# Tuning a minibinder against a Hymenobacter DUF4259 protein

The target is a DUF4259 domain-containing protein from Hymenobacter, or possibly one domain of it.

Target sequence: MAAWGPYNFDNDDATNFAGDFMNTGSEVMLLEALVAAAEEEAHVEAETALPALAAAEIVAAWRGHPGTDFLPGLLPMVQRLDISDDEELVELAQQAVEAILKDSEPRDMWTENKQLDTWEAAQKDLLARLDAEPNP

The site is mostly helical. Its hydrophobic patch includes V28, L31, V35, A38, L89 and L92, with a strongly acidic rim of E27, E32, E39, E40, E41, D86, E88 and E91. The polar S26 and Q95 lie at the edges.

Starting binder: QQQQQQQVELLERKAEEIERRVMRTLRKKMAGGKEGLLVQAFLRRFRRRREERQRRRRRRRRQ

Structure prediction before any mutation:
């Protein structure tokens, strides 16, 4: 896991996912990453968790609530997406983030690095942005 | 043992809920008609993982 900070684009897995998403523009890619984390019954490995957090950030940004650290190059792509306002996709994103908050490799890593509070705050902020009303 | 059975039942209900949400999301996209091959590939992977999880839950019930 190559990471330089606790925010959701501060790692290679998230930035690689974002790069791949910019090439495809596919909502199915978002759905698959989110479902992979949400359906985990126990510990979520980093290879599943980090792309899922990136996908959740993209969903929040698409609804008009990008995080402060959202990738600047990704925002124009997200604004061009033809995604219907789909409450099911938002709820899957929330389920994914909640699973990762509960028990995951990133959670363990930021606990060991004494940055758990910062990492948890970032995920709770993401959940709040996902729960907010869509903003055109 | 009773708590294990309750946990397995909870996991099964969560899995059914996720499947419902996936199918509703994909129904909207299939109505749009634009990503049929990507949707079919995703569905094959999703169903395979679901079957694997069901087999694991059945083993836990026997233990």
């Amino acid at each position: 896991m190559a990471a330089w900070g606790p925010y959701n684009f501060d790692n290679d897995d998230a930035t690689n996912f974002a790069g791949d998403f910019m090439n495809t523009g596919s909502e199915v890619m978002l759905l698959e990453a989110l479902v992979a984390a949400a359906e985990e019954e126990a510990h979520v490995e980093a290879e599943t968790a980090l792309p899922a957090l990136a996908a959740a950030e993209i969903v929040a940004a698409w609804r008009g609530h990008p995080g402060t650290d959202f990738l600047p190059g990704l925002l124009p792509m997200v604004q061009r997406l033809d995604i219907s306002d789909d409450e099911e996709l938002v709820e899957l994103a929330q389920q994914a983030v909640e699973a990762i908050l509960k028990d995951s490799e990133p959670r363990d890593m930021w606990t060991e690095n004494k940055q758990l509070d910062t990492w948890e705050a970032a995920q709770k902020d993401l959940l709040a942005r996902l729960d907010a009303e869509p903003n055109p | 043992q009773q708590q294990q059975q309750q946990q397995v039942e909870l996991l099964e209900r969560k899995a059914e809920e996720i499947e419902r949400r996936v199918m509703r999301t994909l129904r909207k996209k299939m109505a749009g008609g634009k990503e049929g091959l990507l949707v079919q590939a995703f569905l094959r992977r999703f169903r395979r993982r679901r079957e694997e999880r069901q087999r694991r839950r059945r083993r836990r019930r026997r233990q």

This 63-residue binder lays two helices, joined by a loop, across the site. Every structure and binding effect described here is computed, not observed. Each step applies a few swaps to the running best, initially the starting binder.

## R21K and K29M

In the binder's first helix, R21 lies against target E88, E91 and L92, forming salt bridges with the glutamates and a hydrogen bond to Q95. Binder K29 pairs with target E27. Do R21K and K29M strengthen predicted binding?

Yes, greatly, and this becomes the running best. K21 keeps arginine's contacts except the E88 salt bridge. M29 trades its salt bridge for packing on target E27, V28 and L31, while the binder's loop residue E35 gains hydrogen bonds to target S26 and the E27 backbone. Better cover of the hydrophobic patch may explain the gain, though neither swap is tested alone.

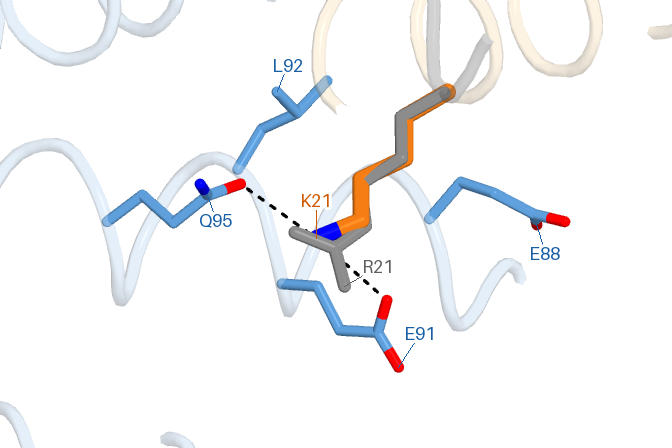
R21K beside target E88, E91, L92 and Q95, with the old side chain gray, the new one orange and the target's residues blue. Dashes in these pictures mark polar contacts in a single prediction; a bond that most other predictions lack is treated as absent in the text.

## L11G, K21R and R49L

Binder L11 rests on target E41, K21 pairs with target E91, and R49, in the second helix, pairs with target E39. Is this variant likely to gain or lose affinity?

It is predicted to lose a great deal and is dropped. R21 regains the E88 salt bridge but misses Q95, and neither G11 nor L49 holds a steady contact. Losing grip around target E39 and E41 is a plausible cause, and glycine may also loosen the helix.

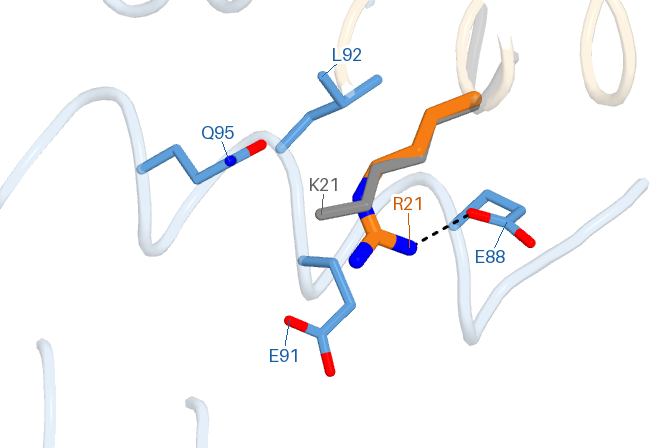
K21R with target E88, E91, L92 and Q95.

## K21D and F42L

Binder K21 sits between target E88 and E91, while F42, in the second helix, covers target V28, L31, E32 and V35. Do these swaps cost us anything?

Yes, predicted binding falls sharply, and the running best stays. No reliable pose emerges, so new contacts are unknown. Aspartate would probably repel the acidic rim, and leucine would cover less of the patch.

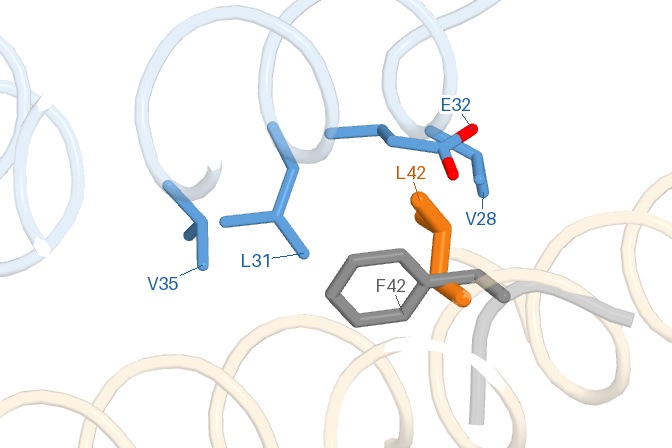
F42L laid onto the earlier pose, with target V28, L31, E32 and V35.

## E35K and F46M

Binder E35 touches target S26 and V28 and hydrogen-bonds to S26 and the backbone of E27 and V28, despite E27's nearby negative charge. Binder F46 rests on target V35. With only these swaps, would binding remain the same?

No, it is predicted to drop steeply, so both are discarded. The variant cannot be placed with confidence. Lysine cannot accept hydrogen bonds as glutamate does, which may matter, but the lost ring at position 46 could also contribute.

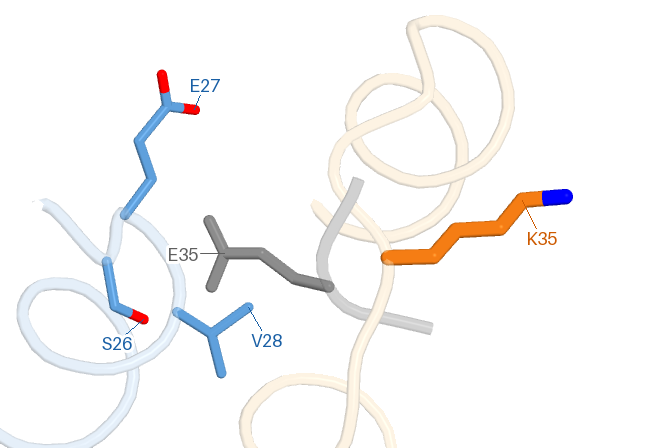
E35K laid onto the earlier pose, with target S26, E27 and V28.

## F42Y, F46L and R57K

Binder F42 and F46 meet over target V35, and R57 forms a salt bridge with target E41. Gain, loss or no change?

A large predicted loss, with no trustworthy pose, and nothing is kept. Tyrosine may bring a hydroxyl into a greasy contact while leucine shrinks its neighbour, but the three effects cannot be separated.

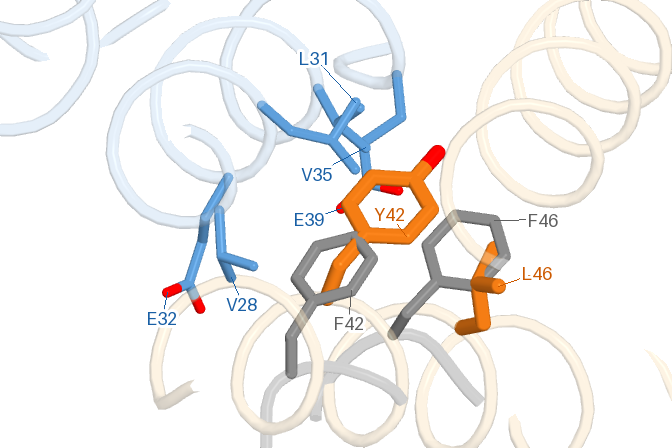
F42Y and F46L laid onto the earlier pose, with target V28, L31, E32, V35 and E39.

## L11I, E17R and V22M

Along the binder's first helix, L11 touches target E41, E17 grazes Q95, and V22 sits on V35. Are these swaps favourable or unfavourable?

Strongly unfavourable in the prediction, so they are set aside. I11 still touches E41, R17 finds no steady partner, and M22 reaches target L31 as well as V35. Binder L38 loses target V28. Methionine might crowd the interface, but the contacts do not clearly explain so large a fall.

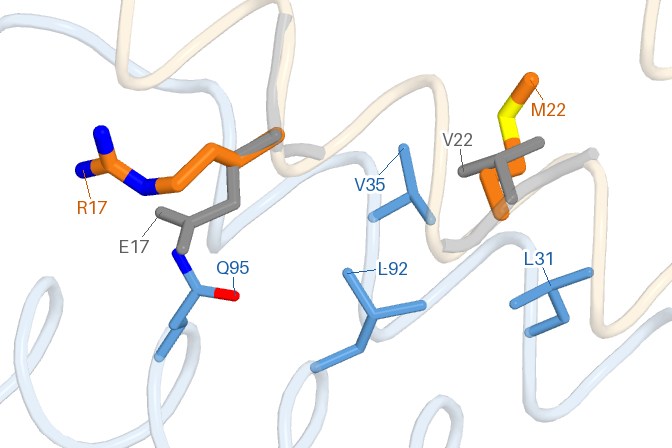
V22M and E17R with target L31, V35, L92 and Q95.

## F42Y and R53D

Binder F42 covers the hydrophobic patch, while R53 lies against target E39 and E41 and pairs with E39. Do these swaps strengthen binding?

No, modelled binding becomes much weaker, with no dependable pose, and the running best stands. Aspartate would face like charges. Tyrosine features in another large loss, though again with company.

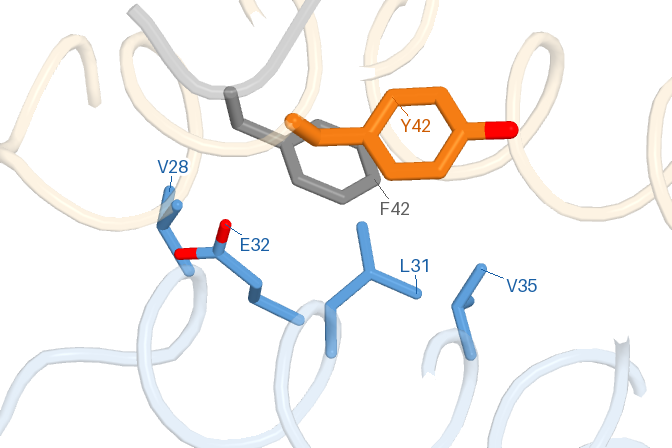
F42Y laid onto the earlier pose, with target V28, L31, E32 and V35.

## K14N, E35I and L38V

Binder K14 hydrogen-bonds to the backbone of target A38. Binder E35 holds target S26 through V28, and binder L38 leans on V28. Should we expect more affinity or less?

Much less is expected, and the variant, whose pose is uncertain, is dropped. Isoleucine's side chain cannot make hydrogen bonds, asparagine may be too short to replace lysine, and valine suits helices less well than leucine. Any of these could contribute.

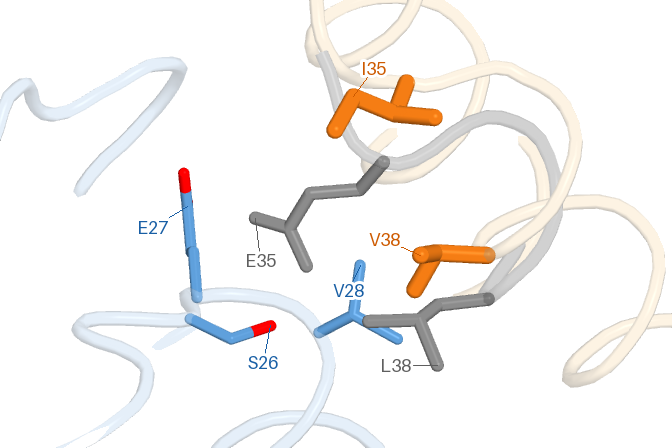
E35I and L38V with target S26, E27 and V28.

## R24K and R57H

Binder R24 forms a salt bridge with target E88, and R57 does so with target E41. Is there a cost to swapping them?

No, predicted binding improves, and this is the new running best. K24 keeps the E88 salt bridge, H57 hydrogen-bonds to E41, and binder V22 picks up target L31. Both acids retain a partner, but the contacts give no clear reason for the gain.

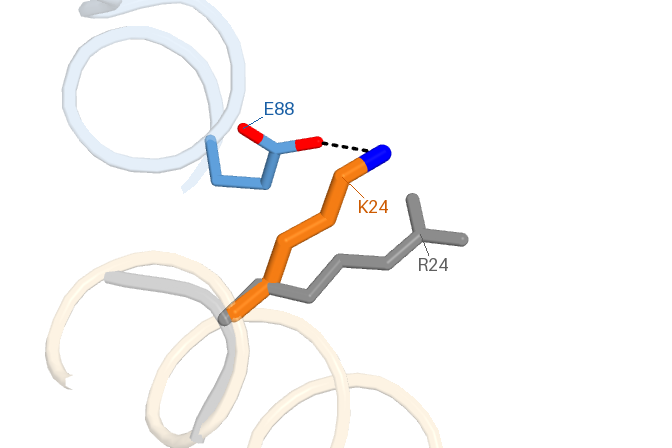
R24K with target E88.

## E17D, L38A and V39A

Binder E17 skims target Q95. Early in the binder's second helix, L38 rests on target V28 and V39 only brushes it. With these three shortened, would binding remain the same?

No, it is predicted to increase, and the swaps carry forward into a new running best. Each smaller residue keeps its predecessor's contact. Binder T25 gains a hydrogen bond to target D86, M29 reaches target L89, and E35 settles against target E27, although V22 loses target L31. Less bulk near V28 may let the binder seat better.

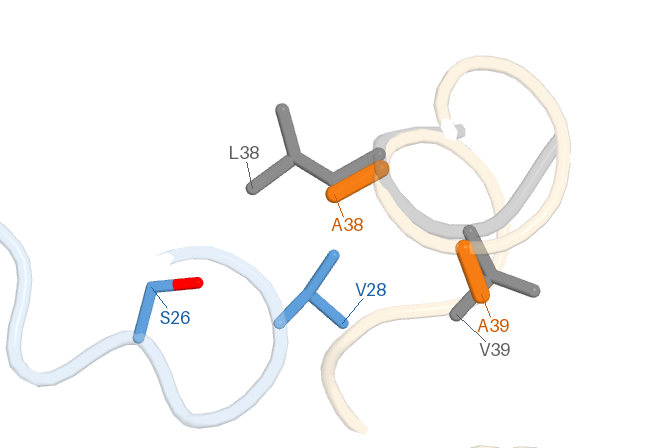
L38A and V39A with target S26 and V28.

## T25A, F42I and R45Q

Binder T25 touches target L31 and hydrogen-bonds to D86, F42 spans the hydrophobic patch, and R45 pairs with target E32. Gain, loss or no change?

A heavy computed loss, so none is kept. A25 retains only L31, I42 no longer reaches L31 or V35, and Q45 scarcely meets E32. Thinner packing and lost polar bonds probably add up, despite a new salt bridge from binder K34 to target E27.

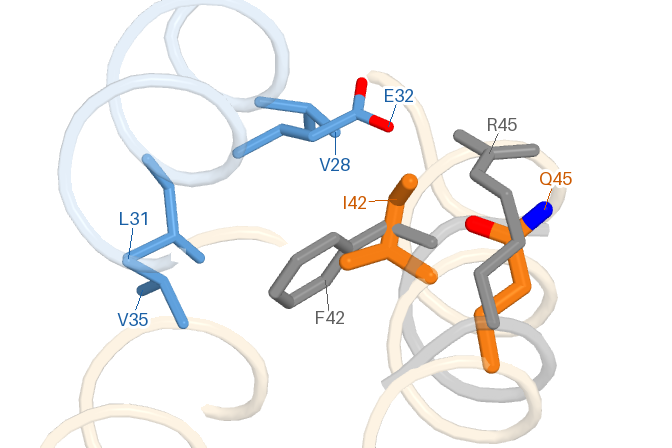
F42I and R45Q with target V28, L31, E32 and V35.

## E19K and R58A

Neither binder E19 nor R58 has a steady contact with the target. Are these swaps favourable or unfavourable?

Neither: they look neutral in the prediction, and the running best is unchanged. K19 and A58 also lack steady partners. Charge changes away from the contact surface seem to matter little here.

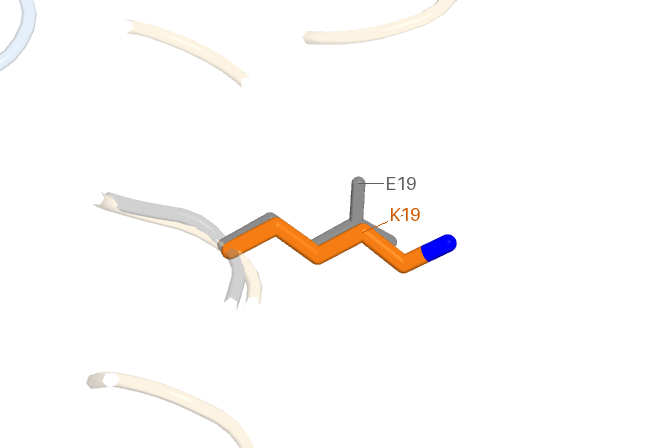
E19K, with no target residue close enough to draw.

## E35K and R56E

Binder E35 grips target S26 through V28, and R56 forms a salt bridge with target E41. Does reversing both charges strengthen binding?

No, predicted binding weakens, and the variant is dropped. Neither K35 nor E56 keeps a steady contact. Lysine might seem a natural partner for target E27, but this spot appears to need an acceptor for backbone hydrogen bonds. The lost E41 salt bridge may share the blame.

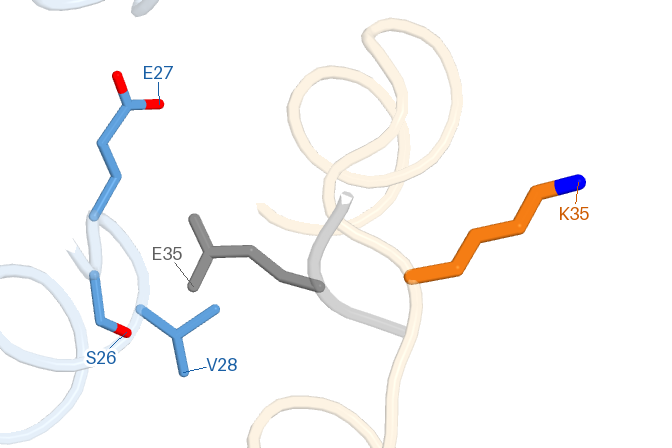
E35K with target S26, E27 and V28.

## T25I and E51R

Binder T25 touches target L31 and bonds to D86, while E51 has no steady partner. Is affinity likely to rise or fall?

Likely neither; predicted affinity holds, and the running best stays. R51 makes no steady contact. I25 gives up the hydrogen bond and nestles against target L31, E88 and L89, while binder M29 loses L31 and L89. Isoleucine seems to take over packing that methionine already supplied.

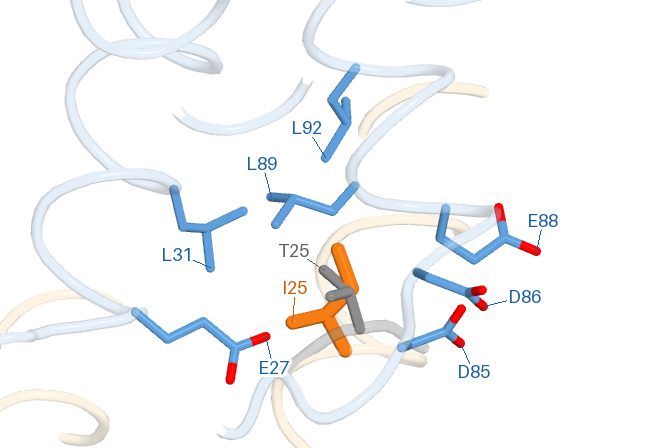
T25I with target E27, L31, D85, D86, E88, L89 and L92.

## D17E, K21R and A38L

Binder D17 grazes target Q95, K21 lies along target E88, E91 and L92 and bonds to Q95, and binder A38 touches target V28. Does restoring the starting residues cost anything?

Yes, predicted binding declines, so the shorter residues stay. E17 and L38 keep the same partners and R21 adds a salt bridge to E88, but binder I18 loses target L92 and E35 no longer packs against target E27. The extra bulk may disturb the fit more than a salt bridge can repay.

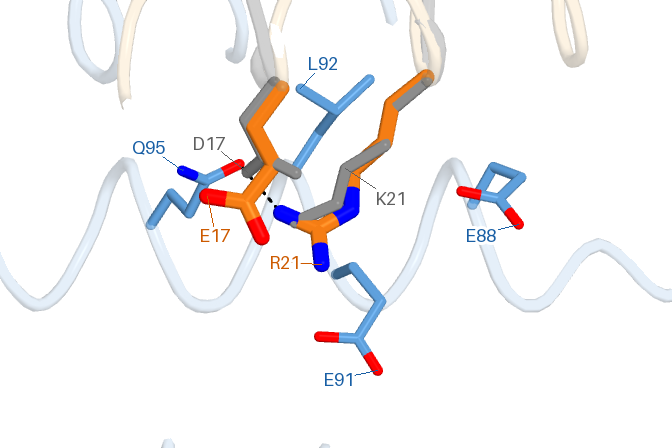
K21R and D17E with target E88, E91, L92 and Q95.

## Q1S and T25I

Q1, at the binder's tip, has no steady contact, while T25 meets target L31 and D86. If these were the only differences, would binding remain the same?

Yes, roughly, in the prediction, and neither is adopted. S1 stays free. I25 again packs against target L31, E88 and L89 as M29 withdraws from both leucines, suggesting an even trade.

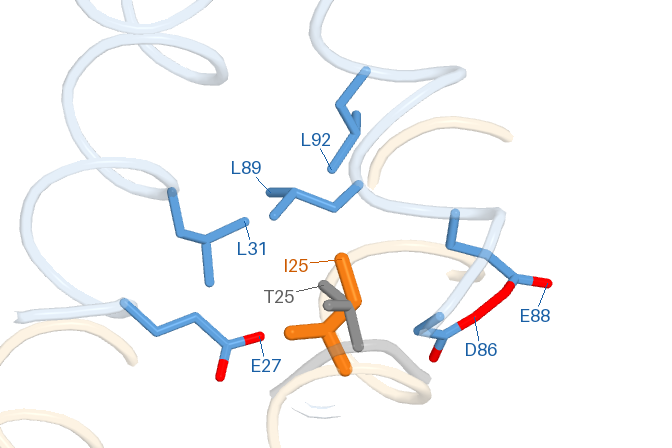
T25I with target E27, L31, D86, E88, L89 and L92.

## D17S, T25I and R60L

Binder D17 lightly touches target Q95, T25 meets target L31 and D86, and R60 now has no steady partner. Gain, loss or no change?

No appreciable predicted change, so the running best remains. S17 still only brushes Q95, L60 stays free, and I25 repeats its exchange with M29. Positions 17 and 60 appear to contribute little in this setting.

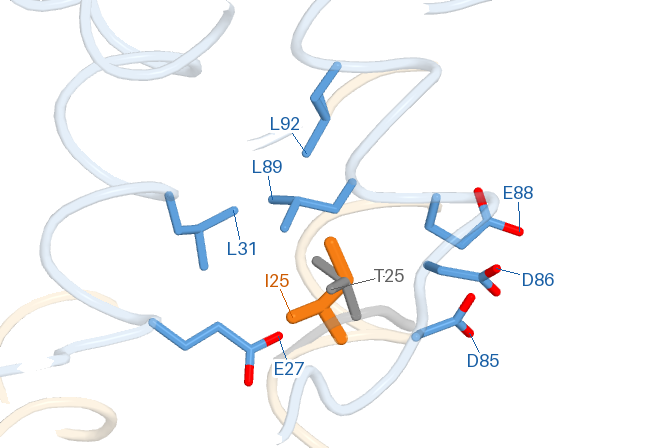
T25I with target E27, L31, D85, D86, E88, L89 and L92.

## I18L and E35R

Binder I18 sits among target A38, E39 and L92, and binder E35 bonds to target S26 through V28. Is this pair favourable or unfavourable?

Unfavourable by the computation, and it is discarded. L18 keeps the same partners, but R35 has no steady contact, and binder K14 loses its bonds to the backbone of target A38 and E40. Lost hydrogen bonds at both spots are the likely cause.

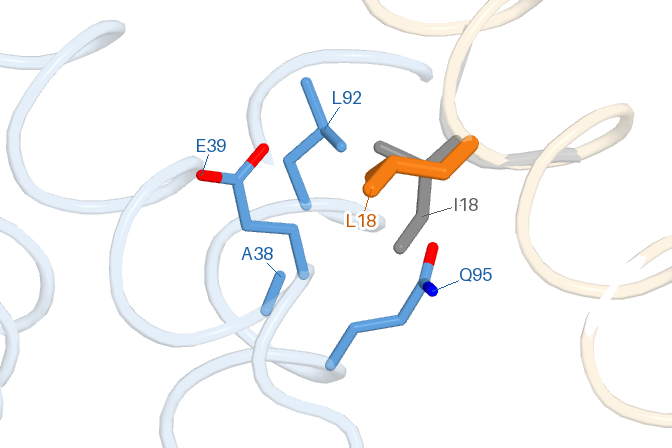
I18L with target A38, E39, L92 and Q95.

## K14F and E35W

Binder K14 hydrogen-bonds to the backbone of target A38 and E40, and binder E35 to that of E27 and V28. Do aromatic rings here strengthen binding?

No, predicted binding is far weaker, and the swaps are not kept. F14 merely rests on target E39, W35 finds no steady partner, and binder T25 loses target D86. Bulk apparently cannot replace these polar anchors.

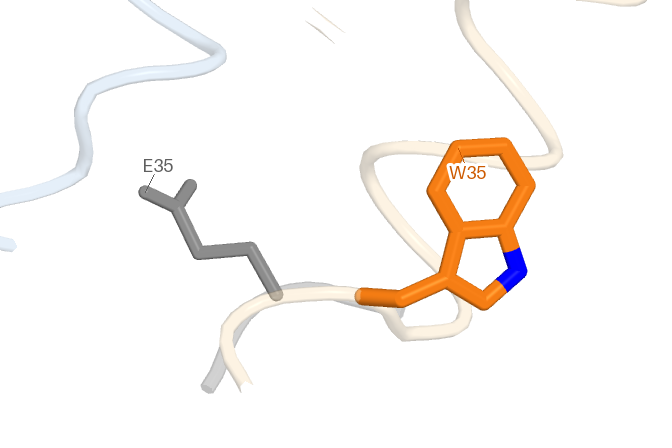
E35W with the old binder laid onto the new pose and no target residue close enough to draw.

## What this target wants from a binder

The best design carries R21K, K29M, R24K, R57H, E17D, L38A and V39A. It is predicted to bind far better than the start, with a confidently modelled interface.

Final binder: QQQQQQQVELLERKAEDIERKVMKTLRKMMAGGKEGLAAQAFLRRFRRRREERQRRHRRRRRQ

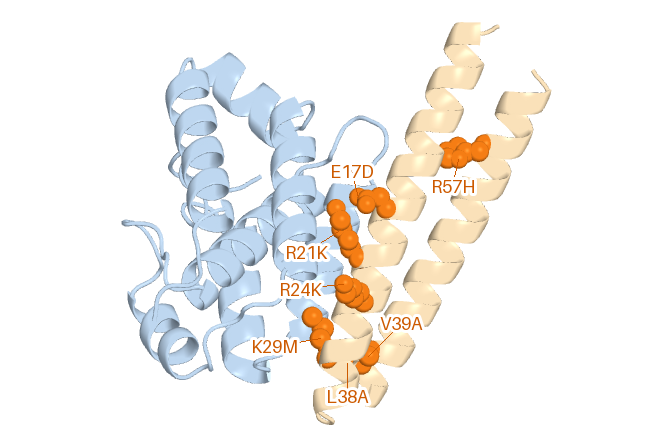
The final complex, with the target pale blue, the binder pale orange and side chains that differ from the start as orange spheres.

Most swaps came in groups, so preferences at single positions are inferences. The predictions favour a hydrophobic centre, with binder I18, V22, L26, M29, F42 and F46 covering the target's patch. Position 25 accepts threonine or isoleucine, and the best design has small alanines at binder positions 38 and 39, near target V28.

Around that centre, they favour positive or hydrogen-bonding partners for the acidic rim: binder K21, K24 and K28 toward target D86, E88 and E91, R45 toward E32, R49 and R53 toward E39, and R56 and H57 toward E41. The target's backbone offers further anchors, for binder K14 at A38 and E40 and for binder E35 at E27 and V28. That glutamate is the exception to matching charges, since every variant replacing it fares worse.

The predictions argue against acids at binder positions 21, 53 and 56, against replacing either phenylalanine, and against trading the backbone hydrogen bonds for bulk or positive charge.